# Recognition of a Helical Face on a MarR Family Regulator by a Three-Letter Alphabet of Contacts

The most distinctive residue of this site is a glutamate on an exposed helix of the target, with a lysine one turn before it and a second glutamate two turns after it. Between these charges run leucine, valine and alanine, so a partner must satisfy charge and greasy surface together. The target is a MarR family winged helix-turn-helix transcriptional regulator from unclassified Exiguobacterium; proteins of this family bind DNA. The binder is a 90-residue helical minibinder.

Target sequence: MDTAQVALQLNKKFDQLQLLLLEDYRHFVRFDLTPQSEAILNYVMSQSNTTPSEIGTAFRISPSAVTQVLNRLEADGFIQRRRADSDKRVTLVSLGKQGLEYQVTLAELTTHLSKTYYSQIDKRELNRLVTSLDQLIDVVTRVKEDNDGTR

Starting binder sequence: MSKLEKLKKLRDEIIELYKSAEGTPLEIAIKLMRKIIDNREIFDNQGELYKKFNELMEIGDEKKAMELIKKGMEEAIEKVDKEIEKEEKQ

In silico complex, binder last:
Amino acid sequence: MDTAQVALQLNKKFDQLQLLLLEDYRHFVRFDLTPQSEAILNYVMSQSNTTPSEIGTAFRISPSAVTQVLNRLEADGFIQRRRADSDKRVTLVSLGKQGLEYQVTLAELTTHLSKTYYSQIDKRELNRLVTSLDQLIDVVTRVKEDNDGTR
Amino acid sequence: MSKLEKLKKLRDEIIELYKSAEGTPLEIAIKLMRKIIDNREIFDNQGELYKKFNELMEIGDEKKAMELIKKGMEEAIEKVDKEIEKEEKQ
């Protein structure tokens, strides 16, 4: 099977799995978030500390667009902003109460998926899948970094 | 229920979670995080514990992840004890 055929199969399988798990996701994750707002919230979750500038760079959006999303997320309680203790010119973005609820809800979904579906698959096969996805993520990341002119 | 009674109940619940510790590390972490979120007026630094826990689980260090959660419960109990002490001095 050539690389193009494998790519078509991968895309189809990703789509099929996403559709099958959508009901489980919606049952646990009951937040009214646009796709962009949710992506930025997930980014904030993944960082120990982040800034509006780092968010703008990561998502390749303007400072005004970052401000609009962060204002909405803060108003709804998903994030909070504060000045850094070490440098008052720096604004730190972290999870607010609704952001913490979102985080725990995702953990509850993970527990549900593990107990309901993943437990029925050989652990070694699951680990192989994780390793393969890591390799794909590494390749995509490297290619995108090369294209950003870091060369 | 009085503020003092609520604090003592919270302490007892976290102590019970610490002693029983039944379930996977993730299940235990969820239970602790729910108590922290529901009582955020008492607890500081509300996202870092779970973030560090998740990082350890992702690299497969389940033992250190469990140690981190147990330490988090110990710290939570200490914070609630201090709040109880403050309330009893009024």
């Amino acid at each position: 099977m050539d690389t193009a055929q494998v790519a078509l199969q991968l895309n189809k399988k990703f789509d099929q799995l996403q559709l099958l798990l959508l009901e489980d996701y919606r049952h646990f994750v009951r937040f009214d978030l646009t796709p962009q707002s949710e992506a930025i919230l997930n980014y904030v979750m993944s960082q120990s500390n982040t800034t509006p500038s780092e968010i703008g760079t990561a998502f390749r959006i303007s400072p005004s667009a970052v401000t609009q999303v962060l204002n909405r997320l803060e108003a709804d309680g998903f994030i909070q902003r504060r000045r850094a203790d070490s440098d008052k010119r720096v604004t730190l973005v972290s999870l607010g109460k609704q952001g913490l609820e979102y985080q725990v809800t995702l953990a509850e979904l993970t527990t549900h998926l593990s107990k309901t579906y993943y437990s029925q698959i050989d652990k070694r096969e699951l680990n192989r899948l994780v390793t393969s996805l890591d390799q794909l993520i590494d390749v995509v990341t490297r290619v995108k970094e090369d294209n950003d002119g870091t060369r | 229920m009085s503020k003092l009674e609520k604090l003592k109940k919270l302490r007892d619940e976290i102590i019970e979670l610490y002693k029983s510790a039944e379930g996977t590390p993730l299940e235990i972490a969820i239970k602790l995080m729910r108590k922290i979120i529901d009582n955020r007026e008492i607890f500081d630094n509300q996202g870092e514990l779970y973030k560090k826990f998740n990082e350890l689980m992702e690299i497969g260090d389940e033992k250190k992840a469990m140690e981190l959660i147990k330490k988090g419960m110990e710290e939570a109990i200490e914070k609630v004890d201090k709040e109880i002490e403050k309330e009893e001095k009024q």

The central glutamate is the target's Glu101, flanked by Lys97 and Glu108. In the starting model, helix 2 of the binder lies along this face, with Ile30, Arg34 and Ile37 in contact, while Tyr50 and Lys51 on helix 3 reach other parts of the site. Everything reported here, structures and outcomes alike, is computed from predicted complexes judged at their interface, not measured. Each mutant is compared with the working design, the best version so far.

## 1. Ile37Lys

Ile37, near the end of binder helix 2, packs on the target's Leu100, Glu101 and Val104. The substitution exchanges a greasy side chain for a charged one.

If Ile37Lys is engineered into this binder, the target is predicted to find it a much looser partner. The working design stays unchanged. The model no longer settles on a defined complex, so no new contacts can be read. A likely reason is that a lysine charge is poorly matched to Leu100 and Val104.

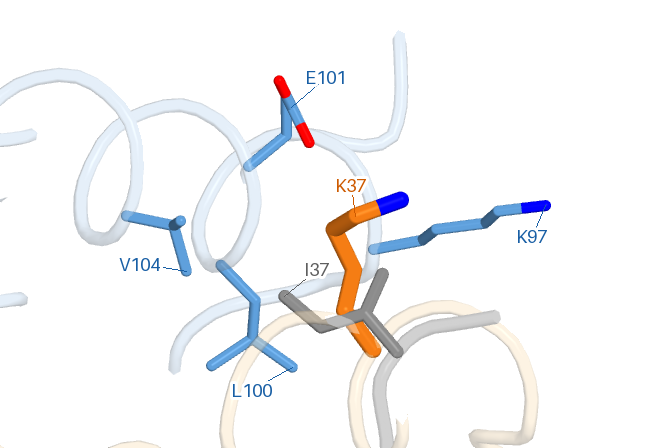
Ile37Lys, with the old side chain in gray, the new one in orange and target residues Lys97, Leu100, Glu101 and Val104 in blue. These views use one predicted model apiece and draw its polar contacts as dashes; the discussion ignores those that don't recur across predictions.

## 2. Ile30Leu and Arg34Ser

Both positions lie on binder helix 2. Ile30 packs on the target's Ala107 and Glu108; Arg34 forms salt bridges with Glu101 and Glu108 and packs on Val104.

Summary for Ile30Leu with Arg34Ser: a large predicted setback, and neither substitution is kept. The placement of the complex becomes uncertain. Serine cannot replace arginine's positive charge between two glutamates, which may explain much of the loss, though the pair does not separate the two effects.

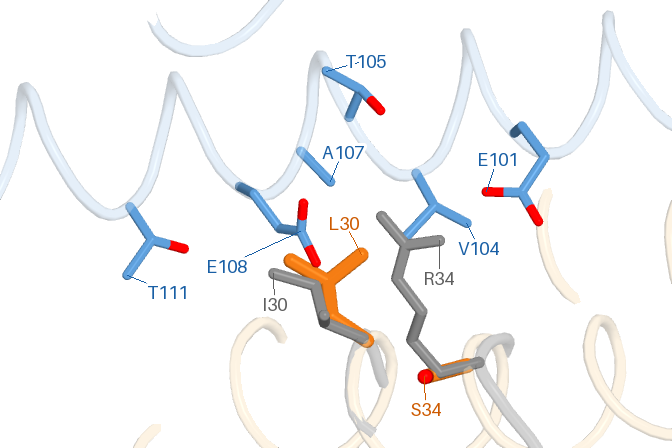
Ile30Leu and Arg34Ser, laid onto the earlier design's pose, with target residues including Glu101, Val104, Ala107 and Glu108.

## 3. Arg34Glu and Tyr50Phe

Arg34 returns, this time replaced by an acid. On binder helix 3, Tyr50 packs on the target's Gln103 and Ala107, and the substitution removes only its hydroxyl group.

Versus the working design, the Arg34Glu/Tyr50Phe mutant is predicted to be much the weaker binder, and it is set aside. Again there is no reliable pose to inspect. Placing a glutamate near Glu101 and Glu108 would be expected to bring repulsion where there was attraction; the share due to Tyr50Phe is unknown.

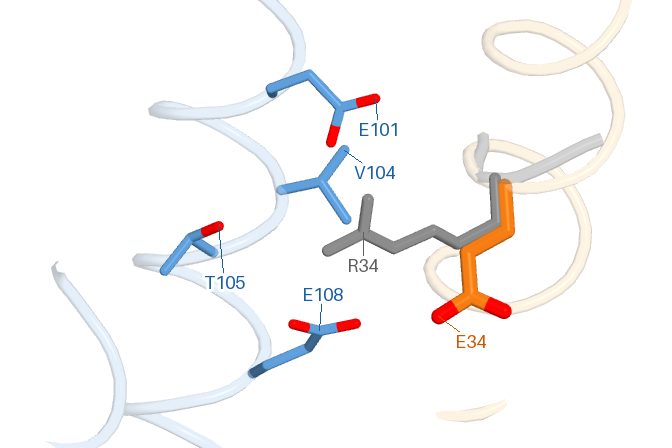
Arg34Glu, laid onto the earlier design's pose, with target residues Glu101, Val104, Thr105 and Glu108.

## 4. Ile30His and Tyr50Trp

Ile30 still packs on the target's Ala107 and Glu108, and Tyr50 on Gln103 and Ala107. One substitution introduces a polar ring, the other a larger aromatic one.

Upon Ile30His and Tyr50Trp, the complex with the target is predicted to form less readily, and the working design stands. The modelled interface is too uncertain to show what either new ring touches. Histidine is more polar than isoleucine and may suit Ala107 less well, but the mutant cannot assign the loss to one position.

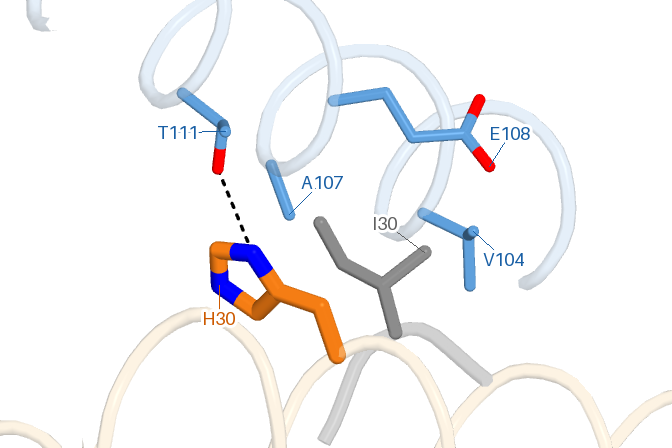
Ile30His, with target residues Val104, Ala107, Glu108 and Thr111.

## 5. Lys51Ala

Lys51, on binder helix 3, packs on a polar loop of the target: Ser46, Gln47 and Ser48. Alanine removes most of the side chain and its charge.

Quick pass on Lys51Ala: it seems binding-neutral in the prediction, and Lys51 is retained. Ala51 makes only slight contact with Met45, Gln47 and Gln103. Elsewhere the binder's Glu48 gains packing on the target's Ser48, while the binder's Gln46 loses Leu100. The lysine's contacts with small, polar residues perhaps contribute little.

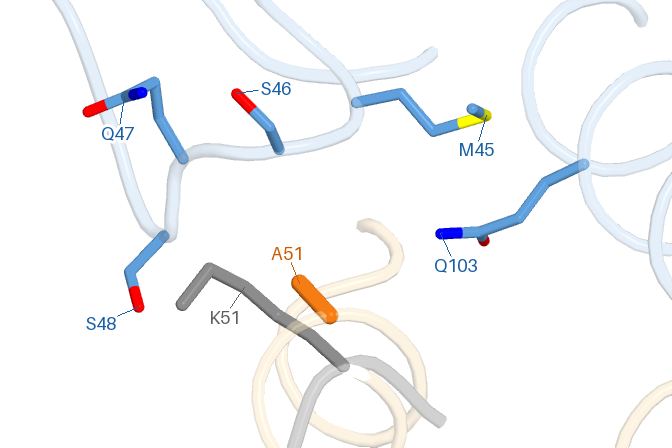
Lys51Ala, with target residues Met45, Ser46, Gln47, Ser48 and Gln103.

## 6. Ile36Leu and Arg40Gln

Ile36, on binder helix 2, has no steady contact with the target. Arg40, in the loop that follows, packs on the target's Lys97.

If Ile36Leu and Arg40Gln are engineered into this binder, the target is predicted to find it a tighter partner. Both substitutions enter the working design. Gln40 still packs on Lys97 and Leu36 still touches nothing steadily. Removing a positive charge beside a lysine may relieve repulsion, although the contribution of Ile36Leu is not isolated.

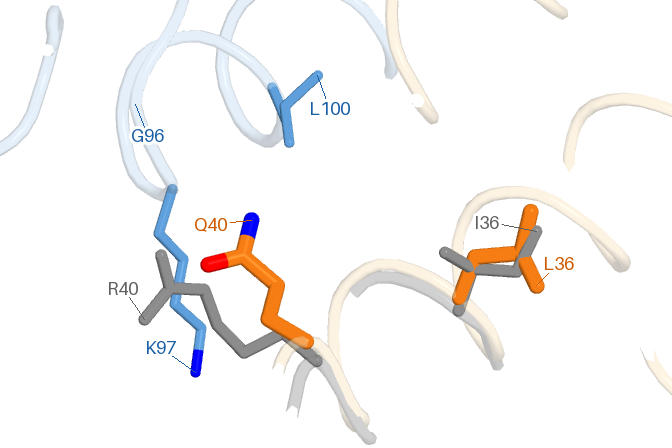
Arg40Gln and Ile36Leu, with target residues Gly96, Lys97 and Leu100.

## 7. Val80Ile

Val80 sits on binder helix 4, without steady contact with the target. The substitution adds a single carbon to a hydrophobic side chain.

Summary for Val80Ile: a predicted improvement, carried forward. Ile80 also stays clear of the target, yet the binder's Met33 gains packing on Gln103, Asp38 a salt bridge with Lys97, and Gln40 packing on Leu100. The effect must be indirect; the contacts do not show how it arises.

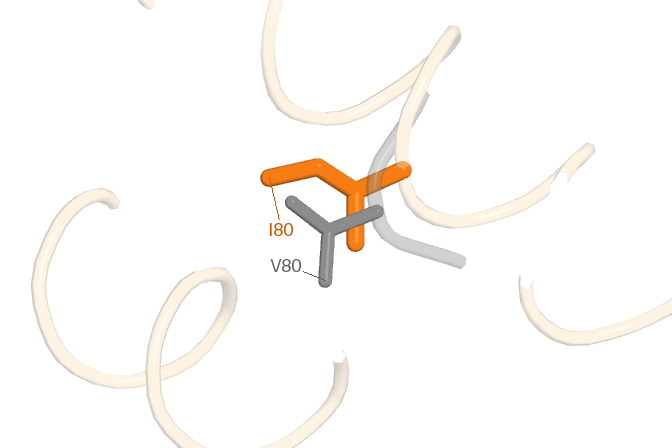
Val80Ile, at a position with no target residue close enough to be drawn.

## 8. Lys70Phe

Lys70, also on binder helix 4, makes no steady contact with the target. Phenylalanine replaces its charge with a large aromatic ring.

Versus the working design, the Lys70Phe mutant is predicted to be the weaker binder, and Lys70 remains. Phe70 does not reach the target either. The binder's Glu27 gains packing on Thr111, but Met33 loses Gln103 and Asp38 loses its salt bridge with Lys97. Those losses agree with the outcome, without explaining how so distant a substitution causes them.

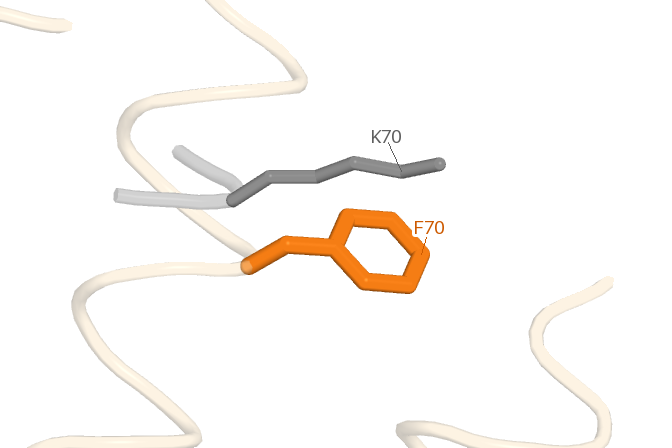
Lys70Phe, at a position with no target residue close enough to be drawn.

## 9. Ile37Tyr and Gln40Asp

Ile37 now packs on the target's Lys97, Leu100, Glu101 and Val104. Gln40 packs on Lys97 and Leu100.

Upon Ile37Tyr and Gln40Asp, the complex with the target is predicted to form about as readily, and the working design is left as it was. Tyr37 packs on Leu100 and Val104 and hydrogen-bonds to Gln103. Asp40 forms a salt bridge with Lys97, while Asp38 loses its own; Gly47's backbone gains a hydrogen bond to Gln103. Exchanging one salt bridge for another, with an aromatic ring still covering Leu100, may leave the balance even.

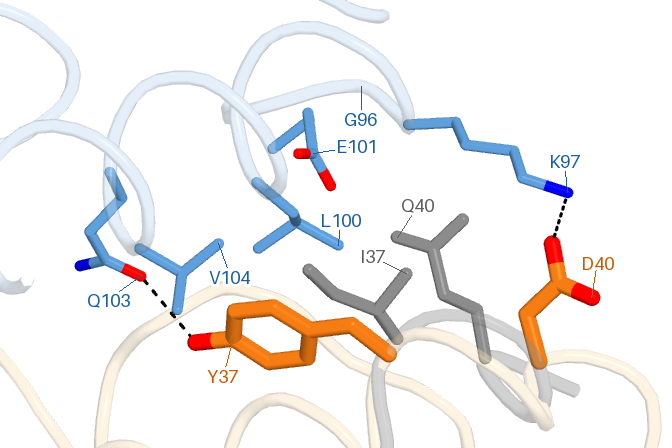
Ile37Tyr and Gln40Asp, with target residues including Lys97, Leu100, Glu101, Gln103 and Val104.

## 10. Ala21Gly, Ile30Ser, Ile37Ser and Gln40Glu

Ala21, in a binder loop, has no steady target contact. Ile30 packs on Ala107 and Glu108, Ile37 on Lys97, Leu100, Glu101 and Val104, and Gln40 on Lys97 and Leu100.

Quick pass on this fourfold mutant: it seems to hurt binding in the prediction, and none of its substitutions is adopted. Ser30 keeps Ala107 and hydrogen-bonds to Thr111; Ser37 keeps Val104 and hydrogen-bonds to Glu101; Glu40 forms a salt bridge with Lys97, as Asp38 loses its own. Two small, polar serines probably cover less greasy surface than two isoleucines, but the four effects remain entangled.

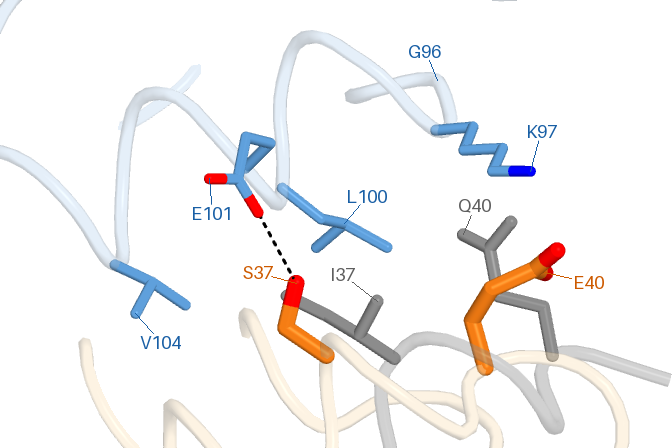
Ile37Ser and Gln40Glu, with target residues Gly96, Lys97, Leu100, Glu101 and Val104.

## 11. Asn39Glu, Lys52Glu, Glu62Asp and Lys64Glu

None of these residues touches the target steadily. Asn39 is in a loop, Lys52 on binder helix 3, and Glu62 and Lys64 on helix 4. Together the substitutions make the binder more acidic.

If all four are engineered into this binder, the target is predicted to find it a tighter partner, and all four are carried forward. The pose shifts: the binder's Gln46 gains a backbone hydrogen bond to Arg82, Leu49 packs on Leu100, and Glu27 packs on Thr111, while Met33 loses Gln103 and both Gln40 and Gln46 lose Leu100. Added negative charge may favor a site containing Arg82 and Lys97, but no single substitution can claim the gain.

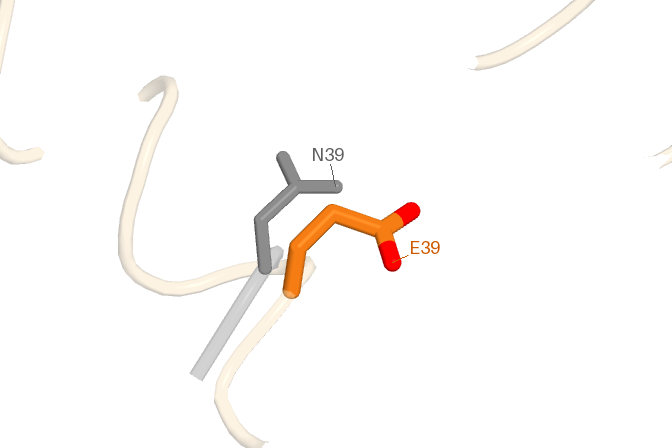
Asn39Glu, at a position with no target residue close enough to be drawn.

## 12. Arg34Leu, Ile37Gln, Gln46Asp and Tyr50Ala

In the shifted pose, Arg34 keeps its salt bridges with Glu101 and Glu108 and adds a hydrogen bond to Thr105. Ile37 packs on Lys97, Leu100 and Glu101, and Gln46 holds Arg82 through its backbone. Tyr50 packs on Met45, Ser94 and Leu95, and its side chain hydrogen-bonds to the backbone of Gln47 and Ser48.

Summary for this fourfold mutant: a large predicted setback, leaving the working design intact. No dependable complex emerges. Losing arginine's charge and tyrosine's ring together probably removes major anchors, though their shares cannot be told apart.

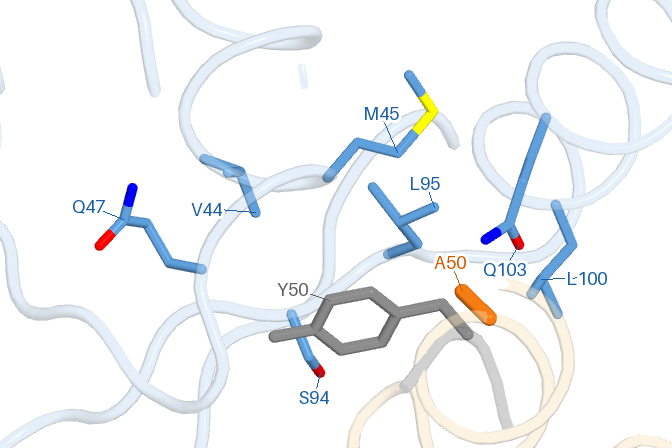
Tyr50Ala, laid onto the earlier design's pose, with target residues including Met45, Gln47, Ser94, Leu95 and Gln103.

## 13. Glu41Asp

Glu41, in the loop after binder helix 2, has no steady contact with the target. Aspartate keeps the charge on a shorter side chain.

Versus the working design, the Glu41Asp mutant is predicted to be about as good a binder, and Glu41 is kept. Asp41 makes no steady contact either. With the charge preserved and no contact at stake, little change is expected.

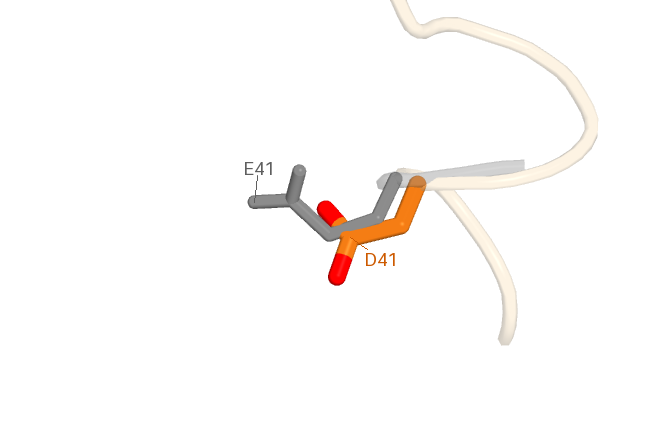
Glu41Asp, at a position with no target residue close enough to be drawn.

## 14. Asp44Glu

Asp44, in the same binder loop, hydrogen-bonds to the target's Gln80. Glutamate carries the same charge on a longer side chain.

Upon Asp44Glu, the complex with the target is predicted to form far less readily, so Asp44 stays. Glu44 has no steady contact. The salt bridge from Asp38 to Lys97, Gln46's backbone bond to Arg82 and Leu49's packing on Leu100 also disappear, while Gln46 and Tyr50 move onto Leu100. Since charge is unchanged, the extra length is the likely culprit.

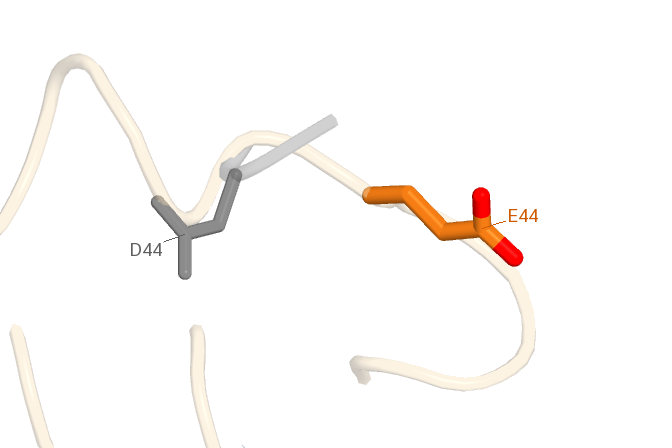
Asp44Glu, with the old binder laid onto the new pose and no target residue close enough to be drawn.

## 15. Glu48Gly

Glu48, on binder helix 3, forms a salt bridge with the target's Arg82. Glycine has no side chain to offer in its place.

Quick pass on Glu48Gly: it seems to hurt binding badly in the prediction, and it is rejected. Gly48 makes no steady contact. Gln46 also loses Arg82 and Leu49 loses Leu100, while Tyr50 shifts to Leu100, Gln103 and the backbone of Met45. Loss of the negative charge facing Arg82 is the plainest explanation.

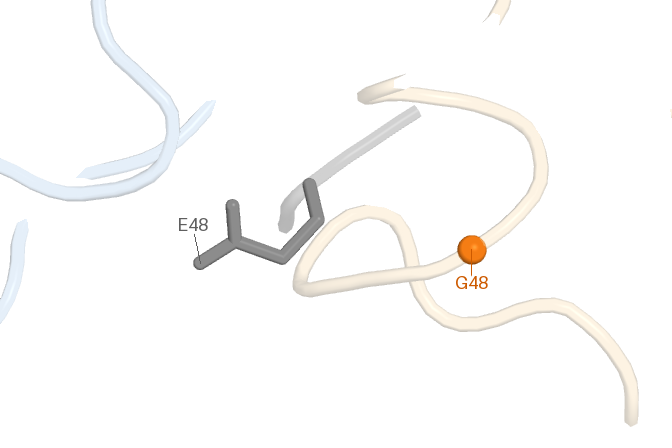
Glu48Gly, with the old binder laid onto the new pose and no target residue close enough to be drawn.

## 16. Phe53Ser

Phe53, on binder helix 3, packs on the target's Gln103 and Ala107. Serine is small and polar.

If Phe53Ser is engineered into this binder, the target is predicted to find it a much looser partner; Phe53 remains. Ser53 reaches neither residue. Glu27 loses Thr111, Gln46 loses Arg82 and Leu49 loses Leu100, with only Gln40's packing on Leu100 gained. Serine is probably too small and polar to replace the ring against Ala107.

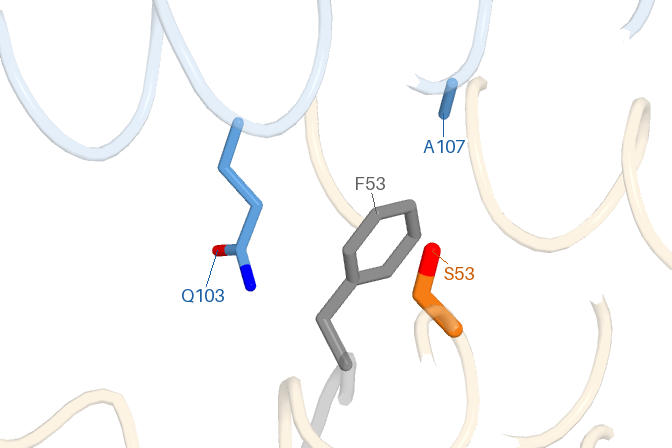
Phe53Ser, with target residues Gln103 and Ala107.

## 17. Gly47Ser

Gly47, in the loop before binder helix 3, lies lightly against the target's Gln80, Arg82 and Ser94. Serine adds a small side chain.

Summary for Gly47Ser: a large predicted setback, and the glycine is retained. Ser47 has no steady contact. Gln46 loses Arg82, Leu49 loses Leu100, and Tyr50 trades Met45 for Leu100. Even a small side chain may be too bulky here.

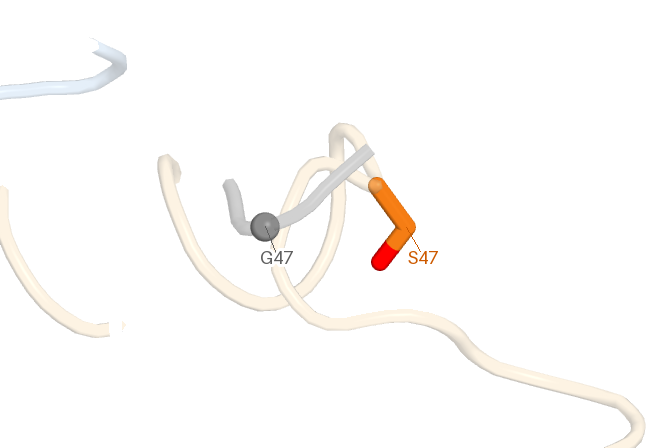
Gly47Ser, with the old binder laid onto the new pose and no target residue close enough to be drawn.

## 18. Ile37Met, Asp38Trp, Gln40Ser and Asp44Glu

Ile37 packs on the target's Lys97, Leu100 and Glu101; Asp38 forms a salt bridge with Lys97 but lies close to the like-charged Glu101; Gln40 packs on Lys97; Asp44 hydrogen-bonds to Gln80.

Versus the working design, this fourfold mutant is predicted to be much the weaker binder, and nothing from it is kept. The pose shifts. Met37 packs on Glu101 and Val104, Trp38 only grazes Lys97, and Ser40 and Glu44 have no steady contact. Asp44Glu alone already gave a large predicted loss, so it may account for much of this one; the other three remain unjudged.

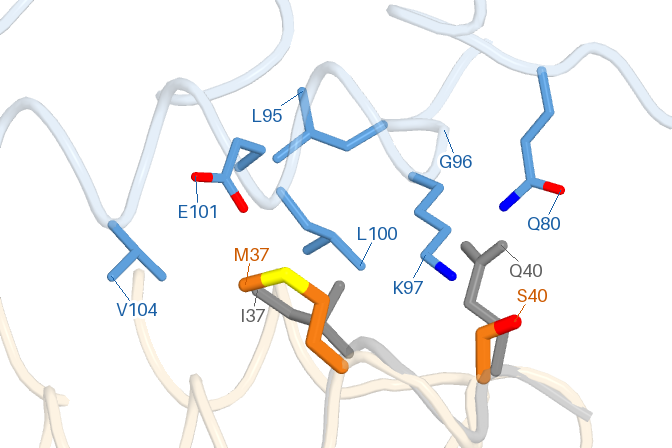
Ile37Met and Gln40Ser, with target residues including Lys97, Leu100, Glu101 and Val104.

## The final design

The best design is therefore the working design as it stood after the eleventh mutant. It carries Ile36Leu, Asn39Glu, Arg40Gln, Lys52Glu, Glu62Asp, Lys64Glu and Val80Ile, and is predicted to be far better than the start.

Final binder sequence: MSKLEKLKKLRDEIIELYKSAEGTPLEIAIKLMRKLIDEQEIFDNQGELYKEFNELMEIGDDKEAMELIKKGMEEAIEKIDKEIEKEEKQ

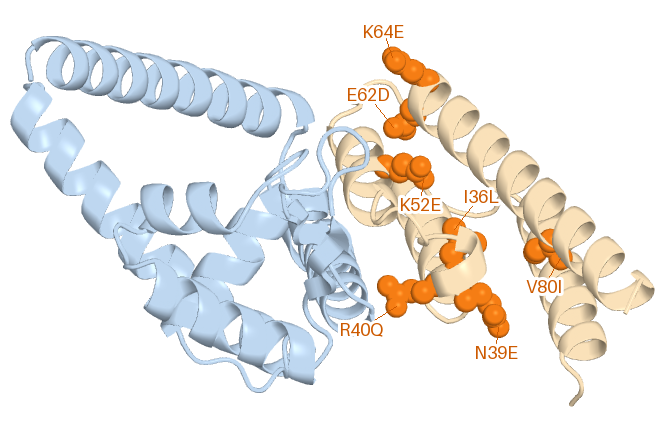
The whole final complex, with the target in pale blue, the binder in pale orange and the side chains that differ from the start as orange spheres.

## What this target wants from a binder

The predictions favor a binder that answers the target's helix with alternating grease and charge. Against Leu100 and its neighbors, position 37 should be hydrophobic or aromatic: isoleucine serves, tyrosine is tolerated alongside Gln40Asp, and lysine alone is very costly. Position 53 calls for an aromatic ring against Gln103 and Ala107, not serine.

Charge must be matched by sign. Arginine at 34 faces Glu101 and Glu108, and every mutant that replaces it is predicted to be far worse, though always with other substitutions present. A glutamate at 48 suits Arg82. Near Lys97, Asp38 provides a complementary charge, and glutamine at 40 appears preferable to arginine, with the doubt that Ile36Leu came with it.

The loop before helix 3 is exacting: the predictions favor aspartate at 44, not the longer glutamate, and glycine at 47, not serine. Isoleucine at 30 and tyrosine at 50 are best kept, since every mutant altering them loses ground, but neither was tested alone. Position 51 is more forgiving, as alanine there changes little.

Finally, residues away from the interface still matter. Val80Ile is predicted to help and Lys70Phe to hurt, though neither touches the target, and the added acids at 39, 52 and 64 arrive with a gain that only the group, Glu62Asp included, can claim.